Student: One strand of this target, a DUF4238 domain-containing protein from Eubacteriales, carries an arginine that meets both acidic and hydrophobic side chains of an 86-residue minibinder.

Target sequence: MNILGCPLKISATKQIYFPRLYIQHFGISPDKSVTVIRENHKDYFVYRIDVGHDLHENETRVVIRNGFTTIPTKFIRSNGLEPGKDNLFLLGIENGLKVSVKKDML

Starting binder: IDEDELEEILAQLLSDDNTDDFVVMLLNAEDEEDFEEYVEELMERAGDPDTVEEFLEALDTAEEEGKDSKEYLYELAVKMLKKILR

This is the structural model for those sequences.
Amino acid sequence: MNILGCPLKISATKQIYFPRLYIQHFGISPDKSVTVIRENHKDYFVYRIDVGHDLHENETRVVIRNGFTTIPTKFIRSNGLEPGKDNLFLLGIENGLKVSVKKDML
Amino acid sequence: IDEDELEEILAQLLSDDNTDDFVVMLLNAEDEEDFEEYVEELMERAGDPDTVEEFLEALDTAEEEGKDSKEYLYELAVKMLKKILR
């Protein structure tokens, strides 16, 4: 069974804007800056609440501010994406938000 | 990292609605390549090539000296942005 992610357009400035429902579900304030943990994978990210642990090698602390965050240029280029034209796909998962190049997120 | 200070600096450099975008970009810059790219994008709007060259030299020096933490590179970027305002 395939679960389809919500499309998120990559802006011309390499931002993705989280829909309000997804931000509220994970307790990230849409009106403020919050630091979260981004798990880095080749063709997807997982954003998780920062509980102050030591970061694993594939984790980075990143900021979500006013409901959006920047996608690294390396990720965009390595996946053949074009800012302002291409989408990523968002799915709420256990204790996080998964953002993927692939529409089928399982 | 003082997000209000960064926002204030960028609001003065940018005469348009892109301030929040660049605040978020700089807060999320992870390495030398990110800071180089984001500062270059800013300078396309501010038009100060000498300061960009000076910043790139500072980035190279930081890498050579092993002072390339996200926090240090951020402070370099803020310093150079303040210099442009003057």

What surrounds that arginine?

Tutor: The target's Arg65 forms salt bridges with the binder's Glu3 and Glu7, while binder Val23 and Val24 rest against it. Every structure and binding effect here is computed, not measured. Each variant is compared with the template, the best design so far.

Student: The first variant is D21G with E30K. Binder Asp21 touches the target's Thr13 and hydrogen-bonds to Gln15 and Tyr17, while Glu30 pairs with target Arg38. What happens?

Tutor: It is predicted to bind much more weakly, with no reliable pose. Lysine may repel Arg38 and glycine may loosen the second helix, but their effects can't be separated.

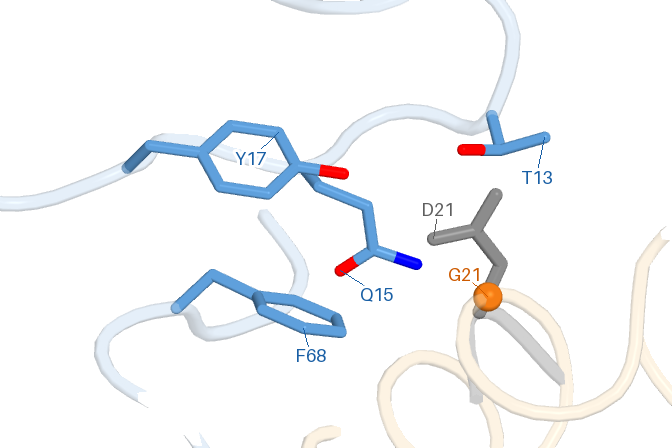
D21G near target Thr13, Gln15 and Tyr17, with the old side chain gray, the new one orange and target residues blue. Throughout, dashed lines are the polar contacts of just the one model drawn; the text follows the consensus of the predictions, so the two can differ.

Student: What about D20E with K70R? Binder Asp20 lies against target Phe68, and Lys70 grazes target Arg61.

Tutor: Predicted affinity decreases, and the placement is uncertain. Both swaps preserve charge, so side-chain length or shape may matter.

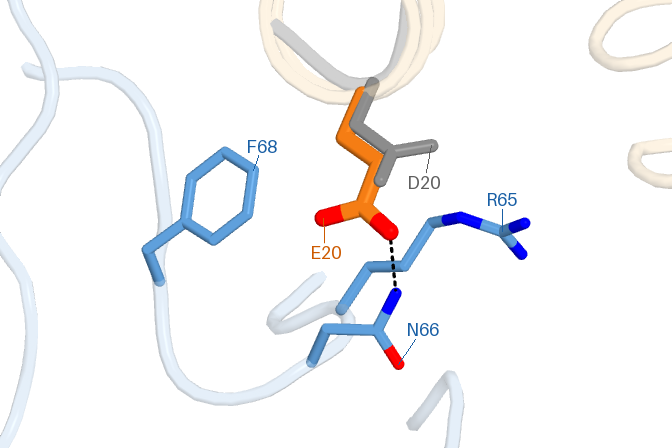
D20E beside target Arg65, Asn66 and Phe68.

Student: And E30K with E33A? Binder Glu30 has its bridge to target Arg38, and Glu33 brushes target Lys74.

Tutor: The modelled interaction gets much weaker, with no dependable arrangement. Losing two acids and adding a lysine probably suits this positively charged surface poorly.

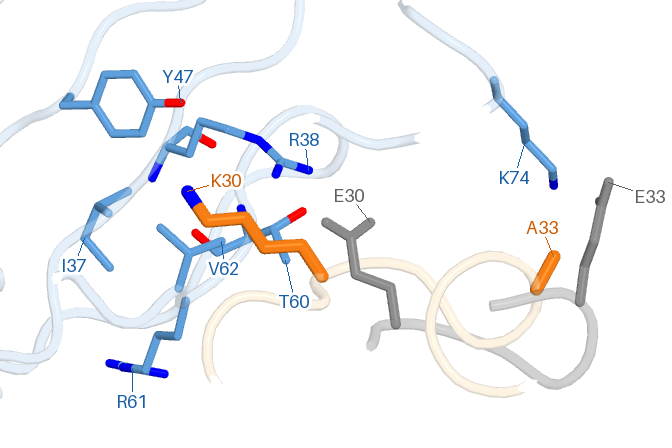
E30K and E33A with target Arg38, Thr60 and Lys74.

Student: Now D21G comes with E41I. Binder Asp21 meets target Thr13, Gln15 and Tyr17, and Glu41 pairs with target Lys14.

Tutor: Predicted binding is reduced. Gly21 keeps a backbone hydrogen bond to Gln15 but loses Tyr17, and Ile41 trades the salt bridge for contact with Thr13. Binder Asp20 gains a bridge to target Arg65, Phe22 reaches Thr13, and Met25 makes a backbone hydrogen bond with target Thr70. These gains apparently don't cover the losses.

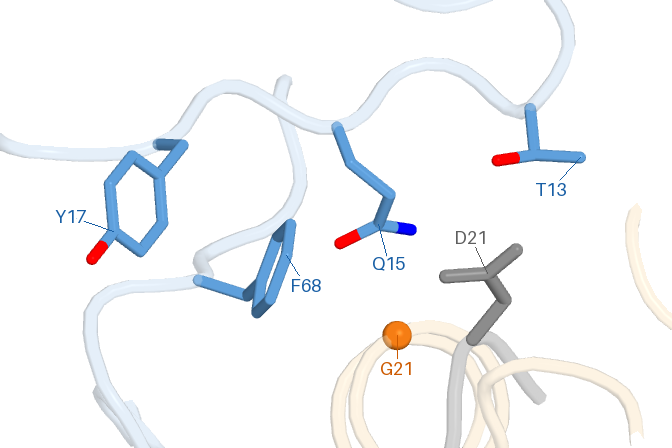
D21G alongside target Thr13, Gln15 and Tyr17.

Student: How do V24N and N28F fare? Binder Val24 nestles among target Arg65, Phe68 and Thr69, while Asn28 hydrogen-bonds to Thr69 and the backbone of Val63.

Tutor: They are expected to reduce affinity sharply, and no trustworthy pose emerges. A polar group replaces a hydrophobic contact, and a bulky ring replaces a hydrogen-bonding amide. Either could be costly.

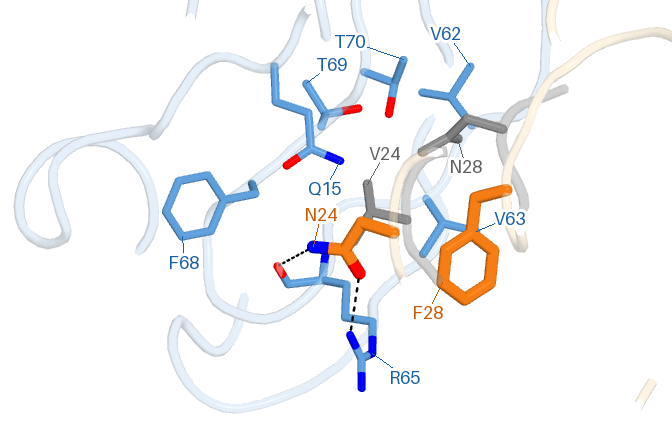
V24N and N28F among target Val63, Arg65, Phe68 and Thr69.

Student: Next are D16P and D21I. Binder Asp16 has no lasting target contact, and Asp21 has its hydrogen bonds to target Gln15 and Tyr17.

Tutor: This variant is predicted to bind more tightly and becomes the template. Ile21 gives up those bonds and leans on target Thr13 and Gln15, while binder Asp20 gains a salt bridge to Arg65. Isoleucine may cover this surface without the cost of stripping water from a charge. Pro16 makes no steady contact, but could help by stiffening the start of its helix.

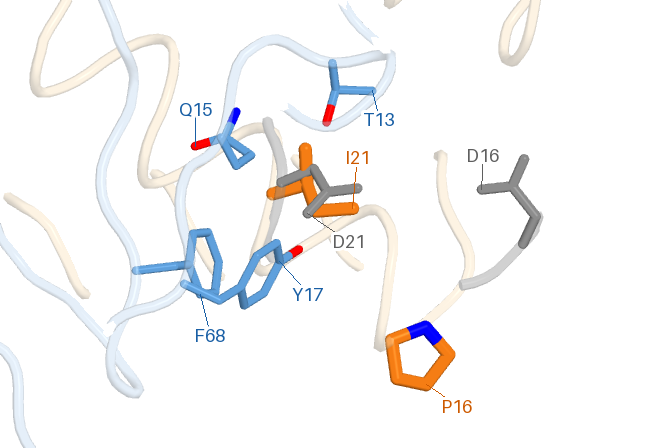
D21I and D16P, with target Thr13, Gln15 and Phe68.

Student: What of V24I with Y38N? Binder Val24 sits against target Arg65, Phe68 and Thr69, and Tyr38 against target Thr70.

Tutor: Predicted affinity decreases steeply, leaving the pose unresolved. Isoleucine's extra carbon may crowd a snug site, though the tyrosine ring is lost too.

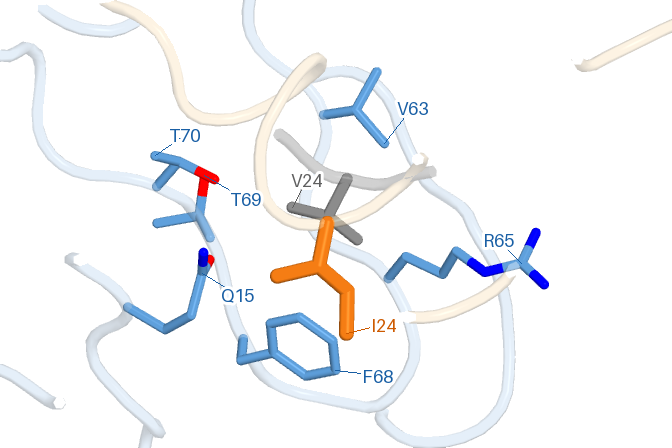
V24I near target Arg65, Phe68 and Thr69.

Student: And L27I with Y38N? Binder Leu27 touches target Val63, and Tyr38 touches target Thr70.

Tutor: Predicted binding is greatly reduced, with no settled placement. Isoleucine branches closer to the backbone than leucine and might fit Val63 less well, but this pair doesn't isolate that effect.

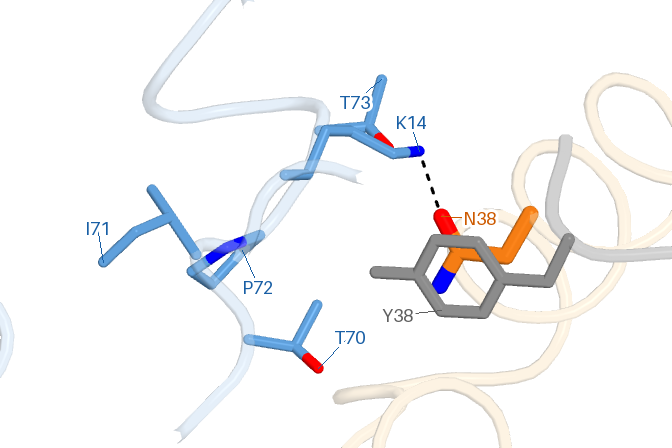
Y38N beside target Thr70, Ile71 and Pro72.

Student: Then come I1P and V52A, at binder positions without steady target contacts.

Tutor: The modelled interaction gets stronger, so both swaps join the template. Neither new residue engages the target, and the contacts don't explain the gain.

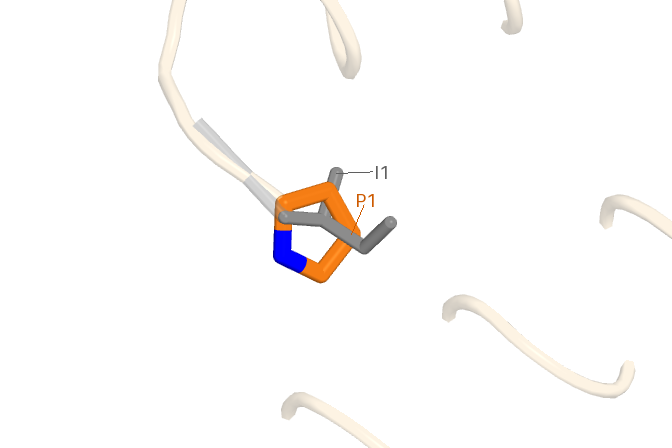
I1P, with no target residue close enough to draw.

Student: What about M25L with K70D? Binder Met25 skims target Thr13, Gln15 and Thr70, and Lys70 skims target Arg61.

Tutor: The pair is expected to reduce affinity greatly, and the pose is unreliable. Such light contacts explain little; the binder's own packing might be disturbed.

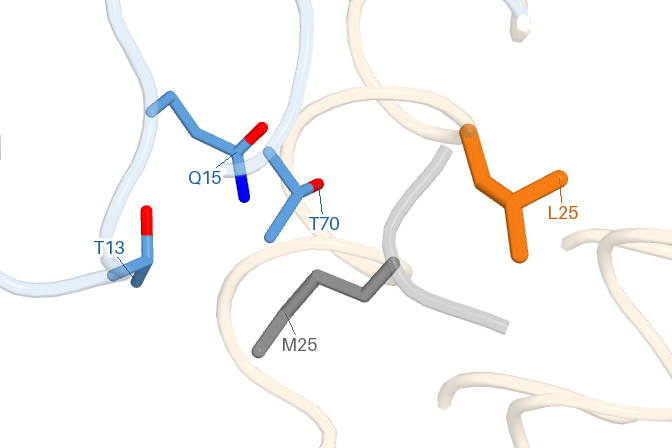
M25L near target Thr13, Gln15 and Thr70.

Student: How about V23D with D31Y? Binder Val23 rests on target Arg65, and Asp31 forms a salt bridge with target Lys74.

Tutor: It is predicted to bind far more weakly, without a credible pose. Tyrosine can't replace the salt bridge. An acid near Arg65 sounds attractive, but valine may be covering that arginine's hydrocarbon stem, where a charge would fit poorly.

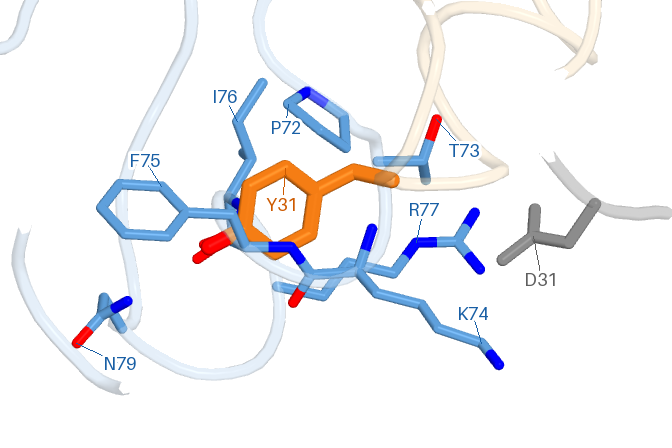
D31Y with target Pro72, Thr73 and Lys74.

Student: Next, Y38R with E41D. Binder Tyr38 contacts target Thr70, while Glu41 now only brushes target Thr13.

Tutor: Predicted affinity decreases markedly, and the complex can't be placed with confidence. Arginine may be unwelcome near target Lys14, and aspartate tends to support a helix less well than glutamate.

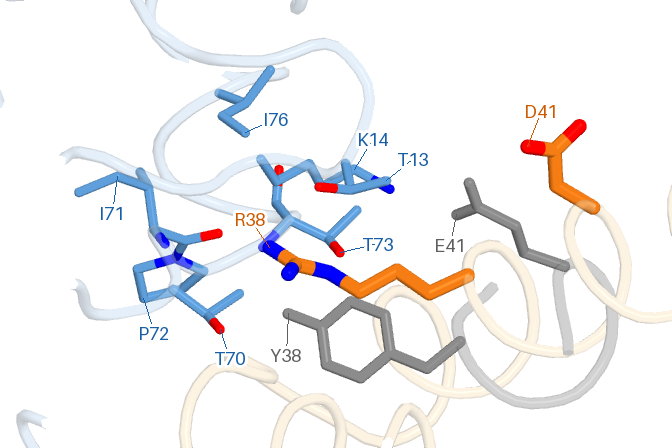
Y38R and E41D near target Thr13, Lys14 and Thr70.

Student: And V24D with Y38D? Binder Val24 touches target Arg65, Phe68 and Thr69, and Tyr38 touches target Thr70.

Tutor: The modelled interaction gets far weaker, with no convincing pose. Both swaps put charge where uncharged side chains lay against the target, which probably outweighs any general attraction to its positive residues.

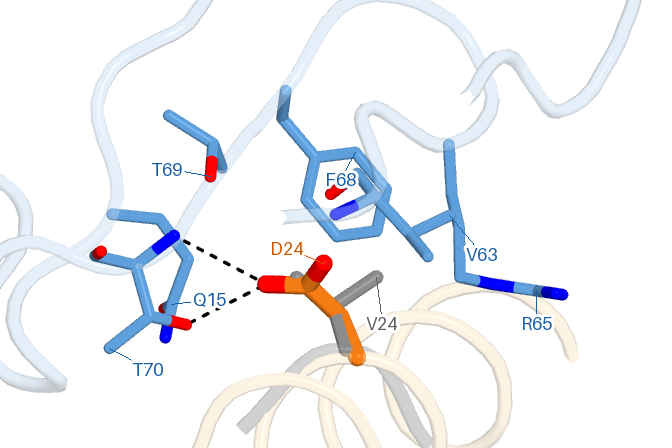
V24D among target Arg65, Phe68 and Thr69.

Student: What do D20S and N28H do? Binder Asp20 pairs with target Arg65 and hydrogen-bonds to Asn66. Asn28 lies against target Val62 and Val63, bonding to the Val63 backbone and Thr69.

Tutor: Predicted binding is heavily reduced, and the arrangement is uncertain. Serine lacks the charge for Arg65, and histidine, though polar, may not reproduce the small amide's geometry.

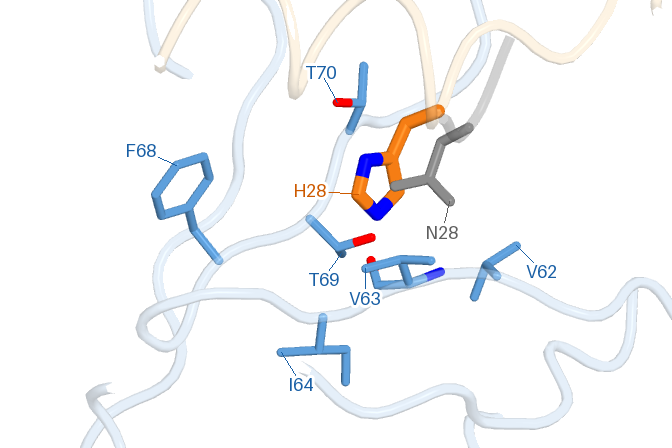
N28H beside target Val62, Val63 and Thr69.

Student: Now E30R with E37L. Binder Glu30 bridges to target Arg38 and touches Thr60 and Pro72, while Glu37 bridges to target Lys14 and Arg77.

Tutor: These are expected to reduce affinity substantially, and no firm pose results. Neither replacement can pair with those positive side chains, a plausible cause.

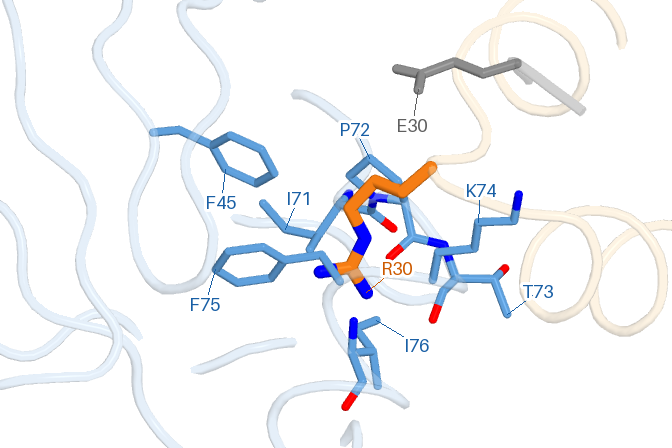
E30R near target Pro72, Thr73 and Lys74.

Student: What about N18D with E32K? Neither binder residue holds a steady target contact.

Tutor: Predicted affinity increases, making this the template. The new residues also lack steady contacts, so the interface offers no direct explanation. Aspartate near the start of a helix can stabilize it, but that is conjecture here.

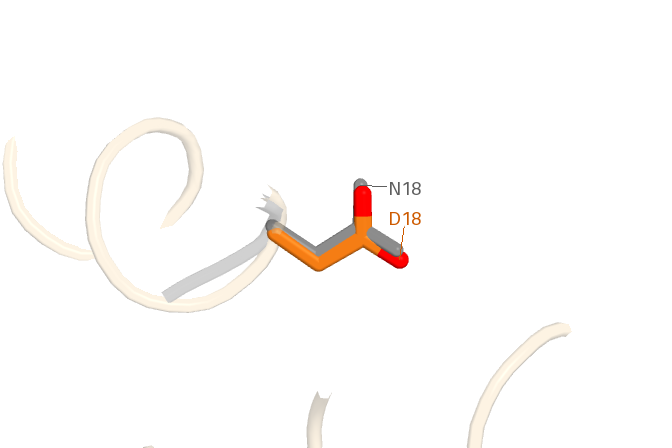
N18D, with no target residue within drawing range.

Student: And E30Q with D50P? Binder Glu30 pairs with target Arg38 and touches Pro72, while Asp50 has no lasting target contact.

Tutor: It is predicted to bind much more weakly. Gln30 touches target Thr60 but loses the salt bridge. Binder Asp20 also loses its bond to Asn66, and Glu33 no longer nestles against target Arg77. Glutamine has nearly glutamate's shape, so charge seems important, as the lysine and arginine variants also suggest. Still, Pro50 could be distorting its helix.

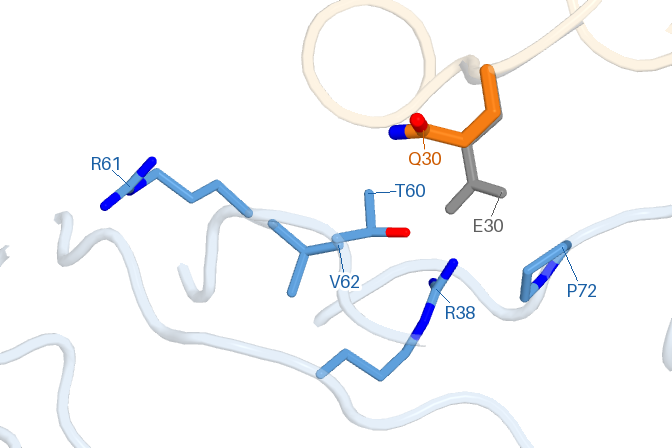
E30Q with target Arg38, Thr60 and Pro72.

Student: How does Y38N fare with E64K? Binder Tyr38 rests on target Thr70, and Glu64 makes no steady target contact.

Tutor: Predicted binding is essentially unchanged, and the template stays. Neither new residue holds a contact. Binder Glu33 switches its salt bridge from target Arg77 to Lys74, and Glu30 leaves target Pro72. Tyrosine thus looks dispensable here, which casts suspicion on V24I and L27I in the earlier pairs, although the template has since changed.

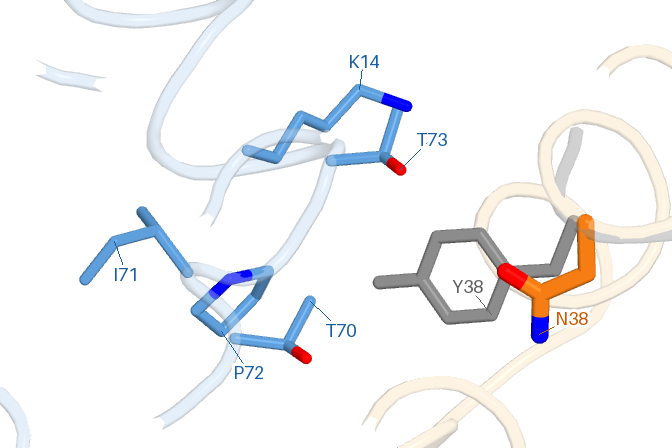
Y38N near target Lys14, Thr70 and Pro72.

Student: That is the last variant. Which design comes out best?

Tutor: The template carrying I1P, D16P, N18D, D21I, E32K and V52A. It is predicted to bind far more tightly than the start, with a confidently modelled interface. Of the swapped residues, only Ile21 steadily touches the target, now at Thr13 and Phe68.

Final binder: PDEDELEEILAQLLSPDDTDIFVVMLLNAEDKEDFEEYVEELMERAGDPDTAEEFLEALDTAEEEGKDSKEYLYELAVKMLKKILR

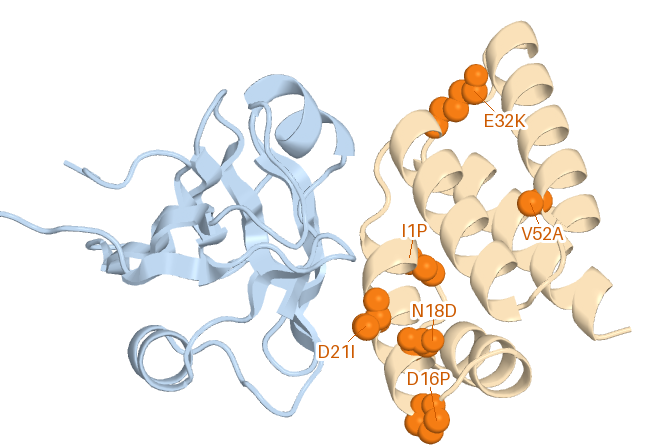
The final complex, with the target pale blue, the binder pale orange and side chains that differ from the start as orange spheres.

Student: So what does this target want from a binder?

Tutor: The predictions favor a closely fitted, mostly hydrophobic helix face. Binder Ile21 covers target Thr13 and Phe68, Val23 and Val24 meet Arg65, and Leu27 meets Val63. Asn28 adds a compact amide for the Val63 backbone and Thr69.

Around that face, they favor acids: binder Glu3, Glu7 and Asp20 for target Arg65, Glu30 for Arg38, Asp31 for Lys74, Glu33 for Arg77, and Glu37 for Lys14 and Arg77. Binder Asp34 hydrogen-bonds to target Thr73, while position 38 can tolerate asparagine.

Because swaps come in pairs, the warnings are inferences. The predictions argue against removing or reversing the charge at binder position 30, putting polar groups at 23 or 24, placing rings at 28, or assuming that a similar hydrophobic residue will fit at 24 or 27.